Engineer: What is the target?

Analyst: It is Elongin-A from Bryopsida, possibly just one domain of it, and the binder is a nanobody. All structures and binding effects here are computed, not measured.

Engineer: The target sequence is: MVVSLLEFCVRSAIDNLQYLSDVGETDIQLLKRILPHCNADQLNHIETSTKGRDLSPITDELWRKCYGRRFGEDAVEMVKERMSSRKCKFKWRQLYQAKVREQDEIQRKGVNRLRELYKEQNSRKFRSIRYSTPKC

The starting nanobody is: QVQLQESGGGLVQAGGSLRLSCAASGNPSRILPIGWYRQAPGKEREFVAAILIGSFTLYADSVKGRFTISRDNAKNTVYLQMNSLKPEDTAVYYCASGDDEYWGQGTQVTVSS

Folding the sequences together gives this model.
């Protein structure tokens, strides 16, 4: 075999990320090789499933990258500037999830408004989306 | 030096079951992949199964659904439960761990038709 069992297993874990859940006390250097390949849903599942271990020292930068891929690097820079000016720090997992909830609410309100227009009703005053920024 | 000790091999009728054990010594506190390979006479050693992170497991296609790998971290031991054995499963079974150039001595599994 050209590669070790460890390398084979790391490669196989990367190819099967959907099956990873509780990573327990797995060595941090091994996790650093595997977790960067996760999408946001997979990363969230692993962190939620892992009991008694804070993975954020490994995953916080990965969440920032997820944020940039989904919402754009300009959005990442805006968030960084906001945290600096308000002198607060949030984990990028929290920021990502809050942003997803915000966008889902905007989309839902748009669909509901379209349904009301389809019923030929114009009387409803529609409020803007609810305030949902992370606490600081 | 890491040492691996296989056990549980033997002679069994087709359709039968065996459970192999691989006890690792020398690094009981470290969680590393442990896997099973097998070698039939005149053939190259082939991958059978491995257990990596938590309960994440890998299987060769030829054994999926019939073999189950598990780990007892307290004993630093990995088990291979082999069910529905076929004559084609006849081989010497070796365990290997992590970054391992070492194979245990192997345990013979013979499945008679």
């Amino acid at each position: 075999m050209v590669v070790s069992l460890l390398e084979f297993c790391v490669r196989s874990a990367i190819d099967n990320l959907q099956y990873l859940s509780d990573v327990g006390e797995t060595d941090i250097q091994l996790l650093k090789r595997i977790l960067p390949h996760c999408n946001a849903d997979q990363l969230n599942h692993i962190e939620t499933s892992t009991k008694g271990r804070d993975l954020s020292p490994i995953t916080d930068e990965l969440w920032r990258k997820c944020y940039g891929r989904r919402f754009g690097e300009d959005a990442v820079e805006m968030v960084k500037e906001r945290m600096s000016s308000r002198k607060c720090k949030f984990k990028w997992r929290q920021l990502y999830q809050a942003k997803v909830r915000e966008q889902d609410e905007i989309q839902r309100k748009g669909v509901n408004r379209l349904r009301e227009l389809y019923k030929e009703q114009n009387s409803r005053k529609f409020r803007s989306i609810r305030y949902s920024t992370p606490k600081c | 030096q890491v040492q691996l000790q296989e056990s549980g091999g033997g002679l069994v009728q087709a359709g039968g079951s065996l459970r192999l054990s691989c006890a690792a010594s020398g690094n009981p506190s470290r969680i590393l992949p442990i896997g099973w390979y097998r070698q039939a006479p005149g053939k190259e050693r082939e991958f059978v199964a491995a257990i990596l992170i938590g309960s994440f497991t890998l299987y060769a296609d030829s054994v999926k659904g019939r073999f189950t790998i598990s780990r007892d971290n307290a004993k630093n031991t990995v088990y291979l439960q082999m069910n529905s054995l076929k004559p084609e499963d006849t081989a010497v079974y070796y365990c290997a761990s992590g970054d391992d150039e070492y194979w245990g001595q192997g345990t013979q599994v013979t499945v008679s038709s």

Numbering sequentially along each chain, where is the site?

Analyst: It combines a largely hydrophobic helical face, including the target's Leu5, Leu6, Phe8, Cys9, Ser12 and Ala13, with an acidic loop running from Leu20 to Asp27. The nanobody covers it with CDR1, CDR2 and the framework residues Tyr37 and Phe47.

Engineer: Does F56Y improve predicted recognition of the target?

Analyst: No, recognition worsens. The binder's Phe56, in CDR2, rests against the target's Ser12, Ala13, Asn16 and Leu20. Tyrosine adds only a hydroxyl, yet this variant has no reliable placement, so contacts cannot explain the decline.

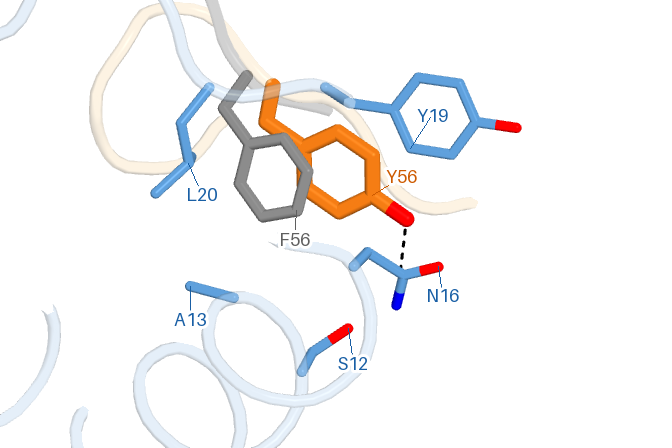
F56Y beside target Ser12, Ala13, Asn16, Tyr19 and Leu20, with the old side chain gray, the new one orange and target residues blue. Here and below, any dashes link polar atoms that lie close in one sampled model; the text follows the consensus of the predictions, so the two can differ.

Engineer: Should I expect L52I+I53W+F56G to boost binding?

Analyst: No, expect a decline. In CDR2, Leu52 meets the target's Cys9, and Ile53 its Val23 and Thr26. Tryptophan may crowd that spot, while glycine removes the ring at 56. The variant's position is uncertain, and the effects are inseparable.

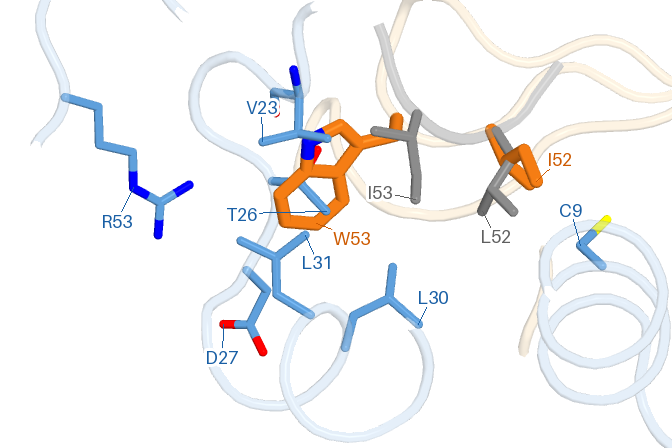
I53W and L52I, overlaid on the earlier pose, near target Cys9, Val23 and Thr26.

Engineer: I claim I34L makes a better predicted binder than the working design. Do you agree?

Analyst: I disagree; it is predicted to bind worse. Ile34, in CDR1, only grazes the target's Leu5, and the variant docks unconvincingly. Leucine branches farther from the backbone, which might disturb the nanobody's own packing.

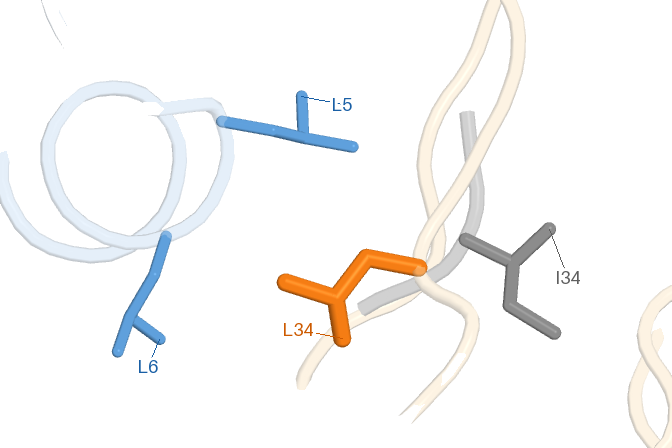
I34L near target Leu5 and Leu6.

Engineer: How should G54N+D99N rank against the working design in predicted binding?

Analyst: Below it. Gly54 in CDR2 lightly touches the target's Asp22 and Thr26, as Asp99 in CDR3 does its Ser4 and Leu6. One substitution adds a side chain and the other removes a charge, but no dependable complex emerges to show which matters.

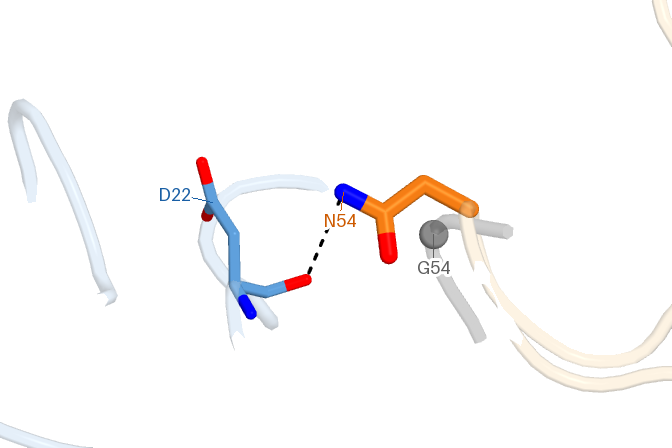
G54N beside target Asp22.

Engineer: In the model, does I31P+A96S tighten or loosen the complex?

Analyst: It loosens it, leaving the arrangement unclear. Ile31 in CDR1 lies against the target's Glu25, and Ala96 in CDR3 skims its Leu5. Proline restricts the backbone and serine adds polarity near a leucine; either could hurt.

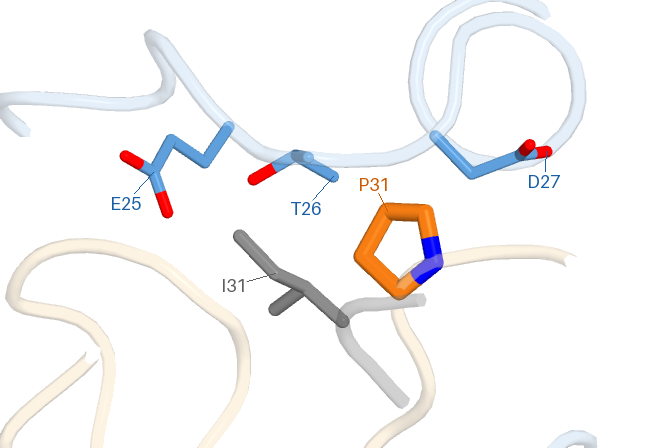
I31P near target Glu25, Thr26 and Asp27.

Engineer: Does A96P+G98P improve predicted recognition?

Analyst: No, it worsens, with no trustworthy pose. Both CDR3 residues brush the target's Leu5, and Gly98 also its Leu6. Prolines stiffen a loop and lack backbone hydrogen-bond donors, which may not suit this close approach.

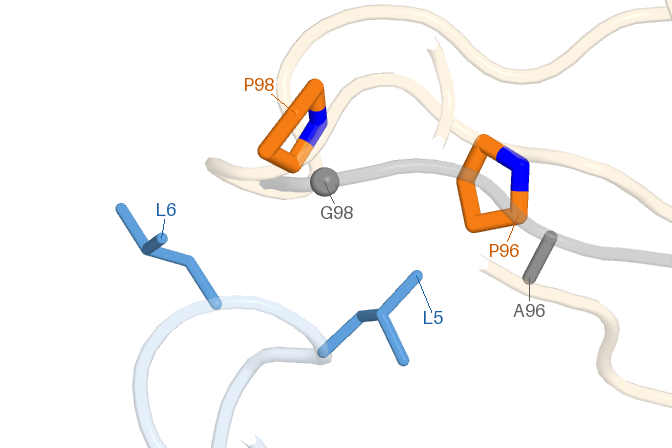
G98P and A96P beside target Leu5 and Leu6.

Engineer: Is I34L+A50W likely to boost binding?

Analyst: No, a decline is expected. Ala50, in CDR2, just reaches the target's Leu5 and Cys9, so tryptophan may lack room. But the docking is uncertain, and I34L already loses ground alone.

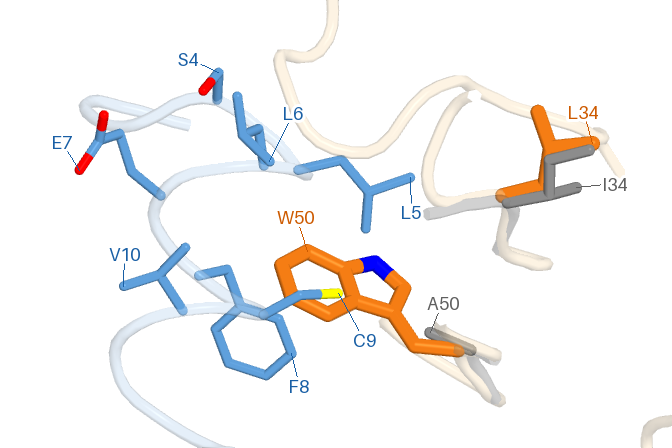
A50W and I34L, overlaid on the earlier pose, against target Ser4 through Val10.

Engineer: Would you agree that P33N+G54R binds better in the model?

Analyst: No, it binds worse there and finds no clear position. Pro33 in CDR1 presses on the target's Leu6 and Cys9, a nonpolar patch that plausibly suits asparagine less well. Arginine at 54 could complement the target's Asp22, but no such pairing is established.

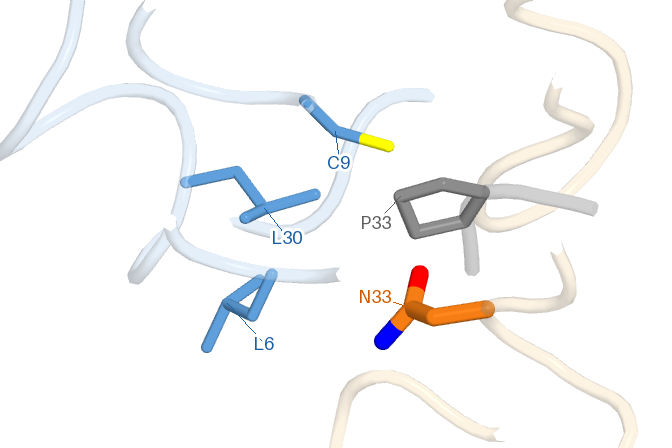
P33N near target Leu6, Cys9 and Leu30.

Engineer: Where does G54E rank in predicted binding?

Analyst: Above the working design, which it replaces. The contacts do not explain why: glycine's faint touch on the target's Asp22 and Thr26 gives way to a glutamate with no lasting partner, and the binder's Leu52 loses its contact with target Cys9.

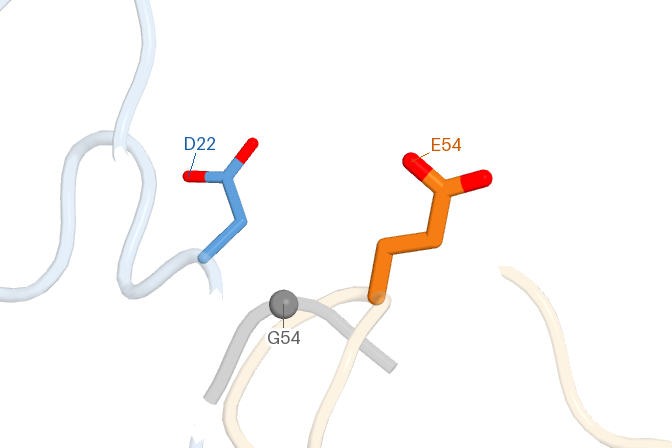
G54E beside target Asp22.

Engineer: Does R30S+I34M+G98N tighten or loosen the modelled complex?

Analyst: It loosens it. Arg30 in CDR1 forms a salt bridge with the target's Asp27, whereas serine offers a hydrogen bond and packing. Met34 and Asn98 stay marginal near target Leu5, and Leu52 regains target Cys9. Losing the charge pair is a plausible cost, though it is not isolated.

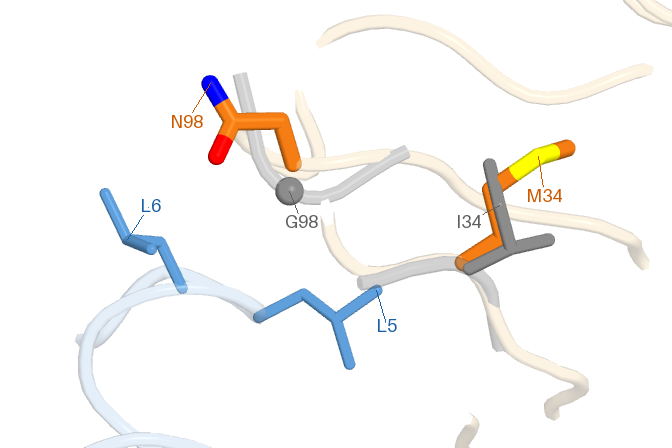
G98N and I34M near target Leu5 and Leu6.

Engineer: Does G35E+S55T improve predicted recognition?

Analyst: No, it worsens greatly, and the pose becomes unreliable. Gly35 in CDR1 sits by the target's Leu5, where glutamate could bury a charge. Ser55 in CDR2 hydrogen-bonds to the backbone of target Asp22, and threonine's extra methyl might interfere.

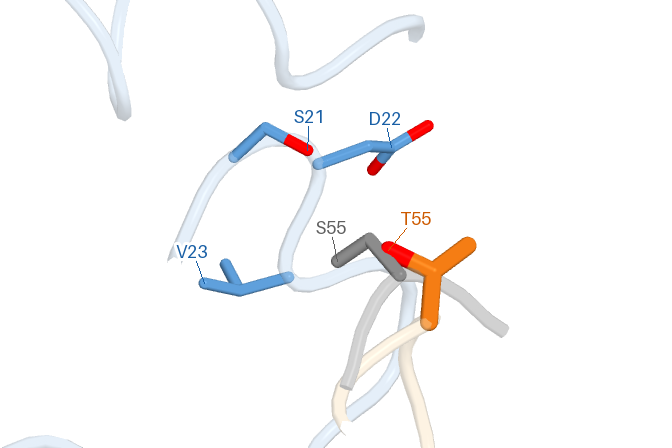
S55T, overlaid on the earlier pose, near target Ser21, Asp22 and Val23.

Engineer: Should I expect a binding boost from F56I?

Analyst: No, expect a decline. Isoleucine keeps the target's Ala13 and Leu20 but gives up Ser12 and Asn16. The binder's Ile53 also loses target Thr26, and Ser55 its bond to Asp22, although Ile31 gains a backbone bond with target Glu25. A broad ring seems to cover this surface and support its neighbours better.

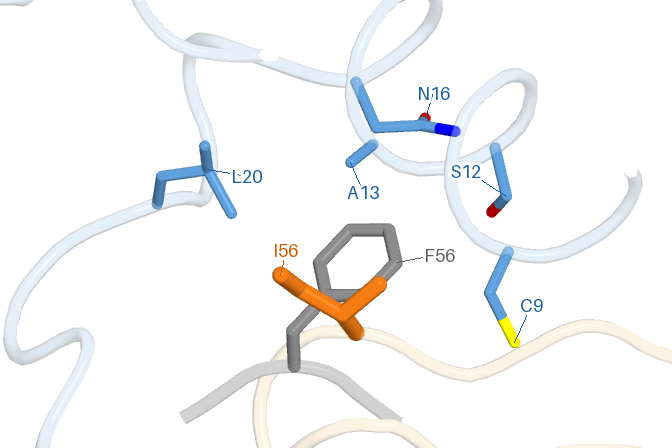
F56I among target Cys9, Ser12, Ala13, Asn16 and Leu20.

Engineer: My claim is that G35K+A96V is a better predicted binder. Agree or disagree?

Analyst: Disagree; it is predicted to bind far worse, without a credible pose. Both substitutions enlarge small residues bordering the target's Leu5. Both charges at 35 now accompany large losses, suggesting limited room, though neither appears alone.

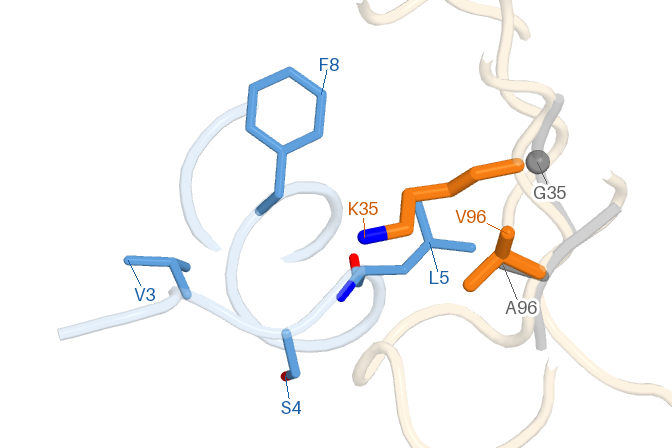
G35K and A96V, overlaid on the earlier pose, near target Val3, Ser4, Leu5 and Phe8.

Engineer: How does F56Y+L58I rank in predicted binding?

Analyst: Above the working design, so both carry forward. Tyr56 keeps phenylalanine's contacts, reaches the target's Tyr19, and hydrogen-bonds to its Asn16 and to Ser12's side chain and backbone. Ile58 in CDR2 meets target Phe8, Cys9 and Ser12, as leucine does. Leu52 recovers target Cys9 and Ser55 bonds to the backbone of target Ser21, although Glu54 nears the like-charged Asp22. Since F56Y alone sets the starting design back, its value seems to depend on context, perhaps Glu54 or Ile58.

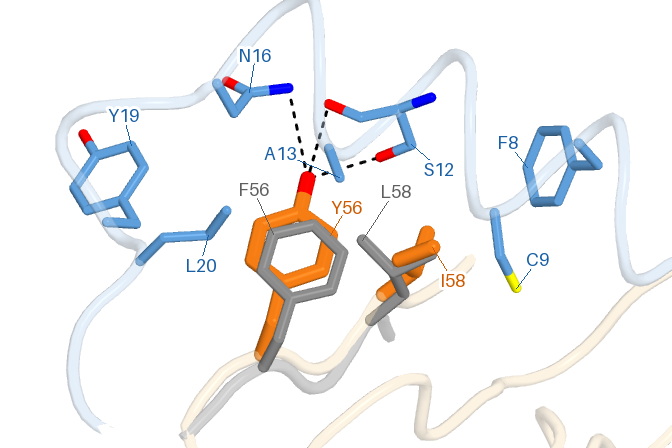
F56Y and L58I against target Phe8, Cys9, Ser12, Asn16 and Tyr19.

Engineer: In the model, does E54L+G98N tighten or loosen the complex?

Analyst: It loosens it sharply, leaving no secure placement. Leucine removes the apparent repulsion from the target's Asp22, but may suit that polar setting poorly. Asn98 adds bulk by target Leu5 and Leu6 and appears in an earlier setback, so either could be responsible.

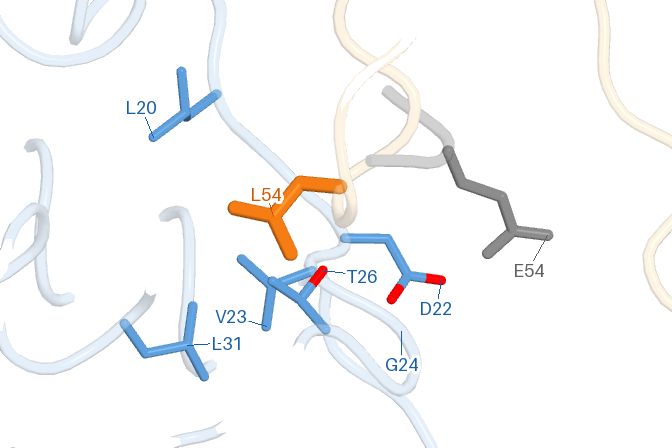
E54L, overlaid on the earlier pose, near target Asp22, Val23 and Thr26.

Engineer: Does S55N+G98N+D100H improve predicted recognition?

Analyst: No, it becomes far worse, and the docking is unresolved. Ser55 hydrogen-bonds to the target's Ser21 side chain and the backbone of Ser21 and Asp22, a fit the longer asparagine may spoil. G98N again clouds the comparison, while Asp100 in CDR3 has no persistent contact to lose.

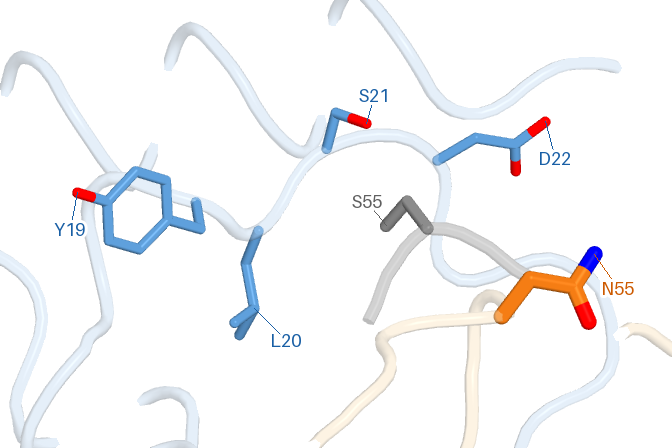
S55N, overlaid on the earlier pose, beside target Tyr19 through Asp22.

Engineer: Should I expect P28T+L52I+S97R to boost binding?

Analyst: Yes, a boost is likely, and this becomes the working design. Position 28 in CDR1 stays off the target, Ile52 keeps target Cys9, and Arg97 in CDR3 only skims Leu5, as serine does. The binder's Leu32 gains target Asp27 while Ile58 loses Cys9. Subtle loop reshaping is possible, but no single substitution earns the credit.

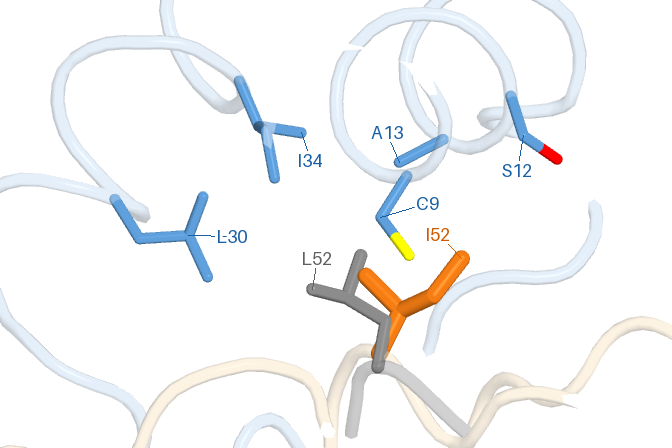
L52I near target Cys9, Ser12, Ala13 and Leu30.

Engineer: Do you agree that I34T+I58L is a better predicted binder?

Analyst: I agree, it is, and both are kept. Thr34 grazes the target's Leu5 much as isoleucine does. The restored Leu58 holds target Phe8 but not Ser12, and Tyr56 loses its bond to Ser12's backbone, so the contacts do not account for the gain. Tyr56 evidently can work without Ile58.

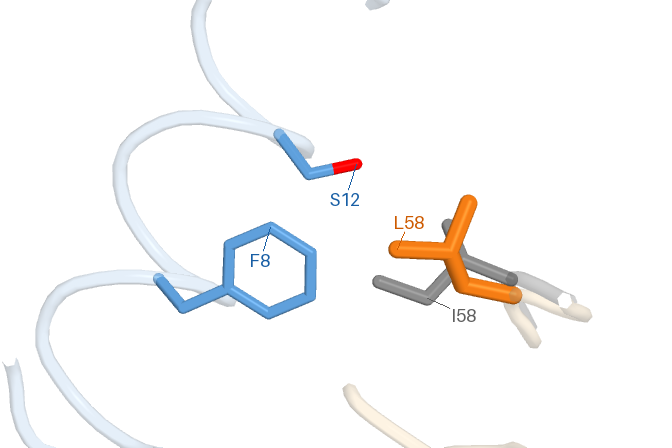
I58L beside target Phe8 and Ser12.

Engineer: Which design is best overall?

Analyst: That last one, carrying P28T+I34T+L52I+G54E+F56Y+S97R. It is predicted to bind far better than the start, with a confidently modelled interface.

Its sequence is: QVQLQESGGGLVQAGGSLRLSCAASGNTSRILPTGWYRQAPGKEREFVAAIIIESYTLYADSVKGRFTISRDNAKNTVYLQMNSLKPEDTAVYYCARGDDEYWGQGTQVTVSS

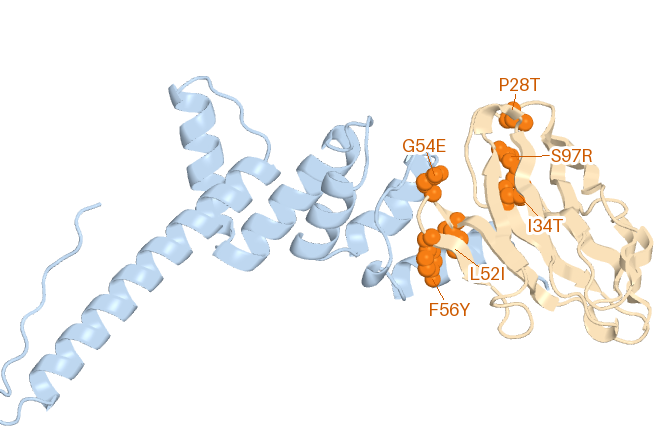
The whole final complex, with the target pale blue, the binder pale orange and side chains that differ from the start as orange spheres.

Engineer: What does this target want from a binder?

Analyst: On the helical face, the predictions favor nonpolar packing. The binder's Tyr37 covers target Leu5, Phe47 and Leu58 cover Phe8, Ile52 meets Cys9, and Pro33 meets Leu6, Cys9 and Leu30. At 56 they favor an aromatic ring, here a tyrosine that also hydrogen-bonds to target Ser12 and Asn16.

Along the acidic loop, they favor a hydrophobic Ile53 against target Leu20, Val23 and Thr26, a small hydroxyl at 55 bonding to Ser21 and Asp22, and a positive Arg30 paired with Asp27. The binder's Ile31 and Gly98 add backbone bonds to target Asp27 and Leu6, respectively. Glutamate at 54 is favored despite the nearby target Asp22, so charge matching alone is a poor guide.

They lean against enlarging the binder's Gly35, Ala50, Ser55, Ala96 or Gly98, adding prolines at 31, 96 or 98, placing leucine at 34, or removing the ring at 56. Most of those warnings come from combined substitutions with uncertain poses, so they remain tentative.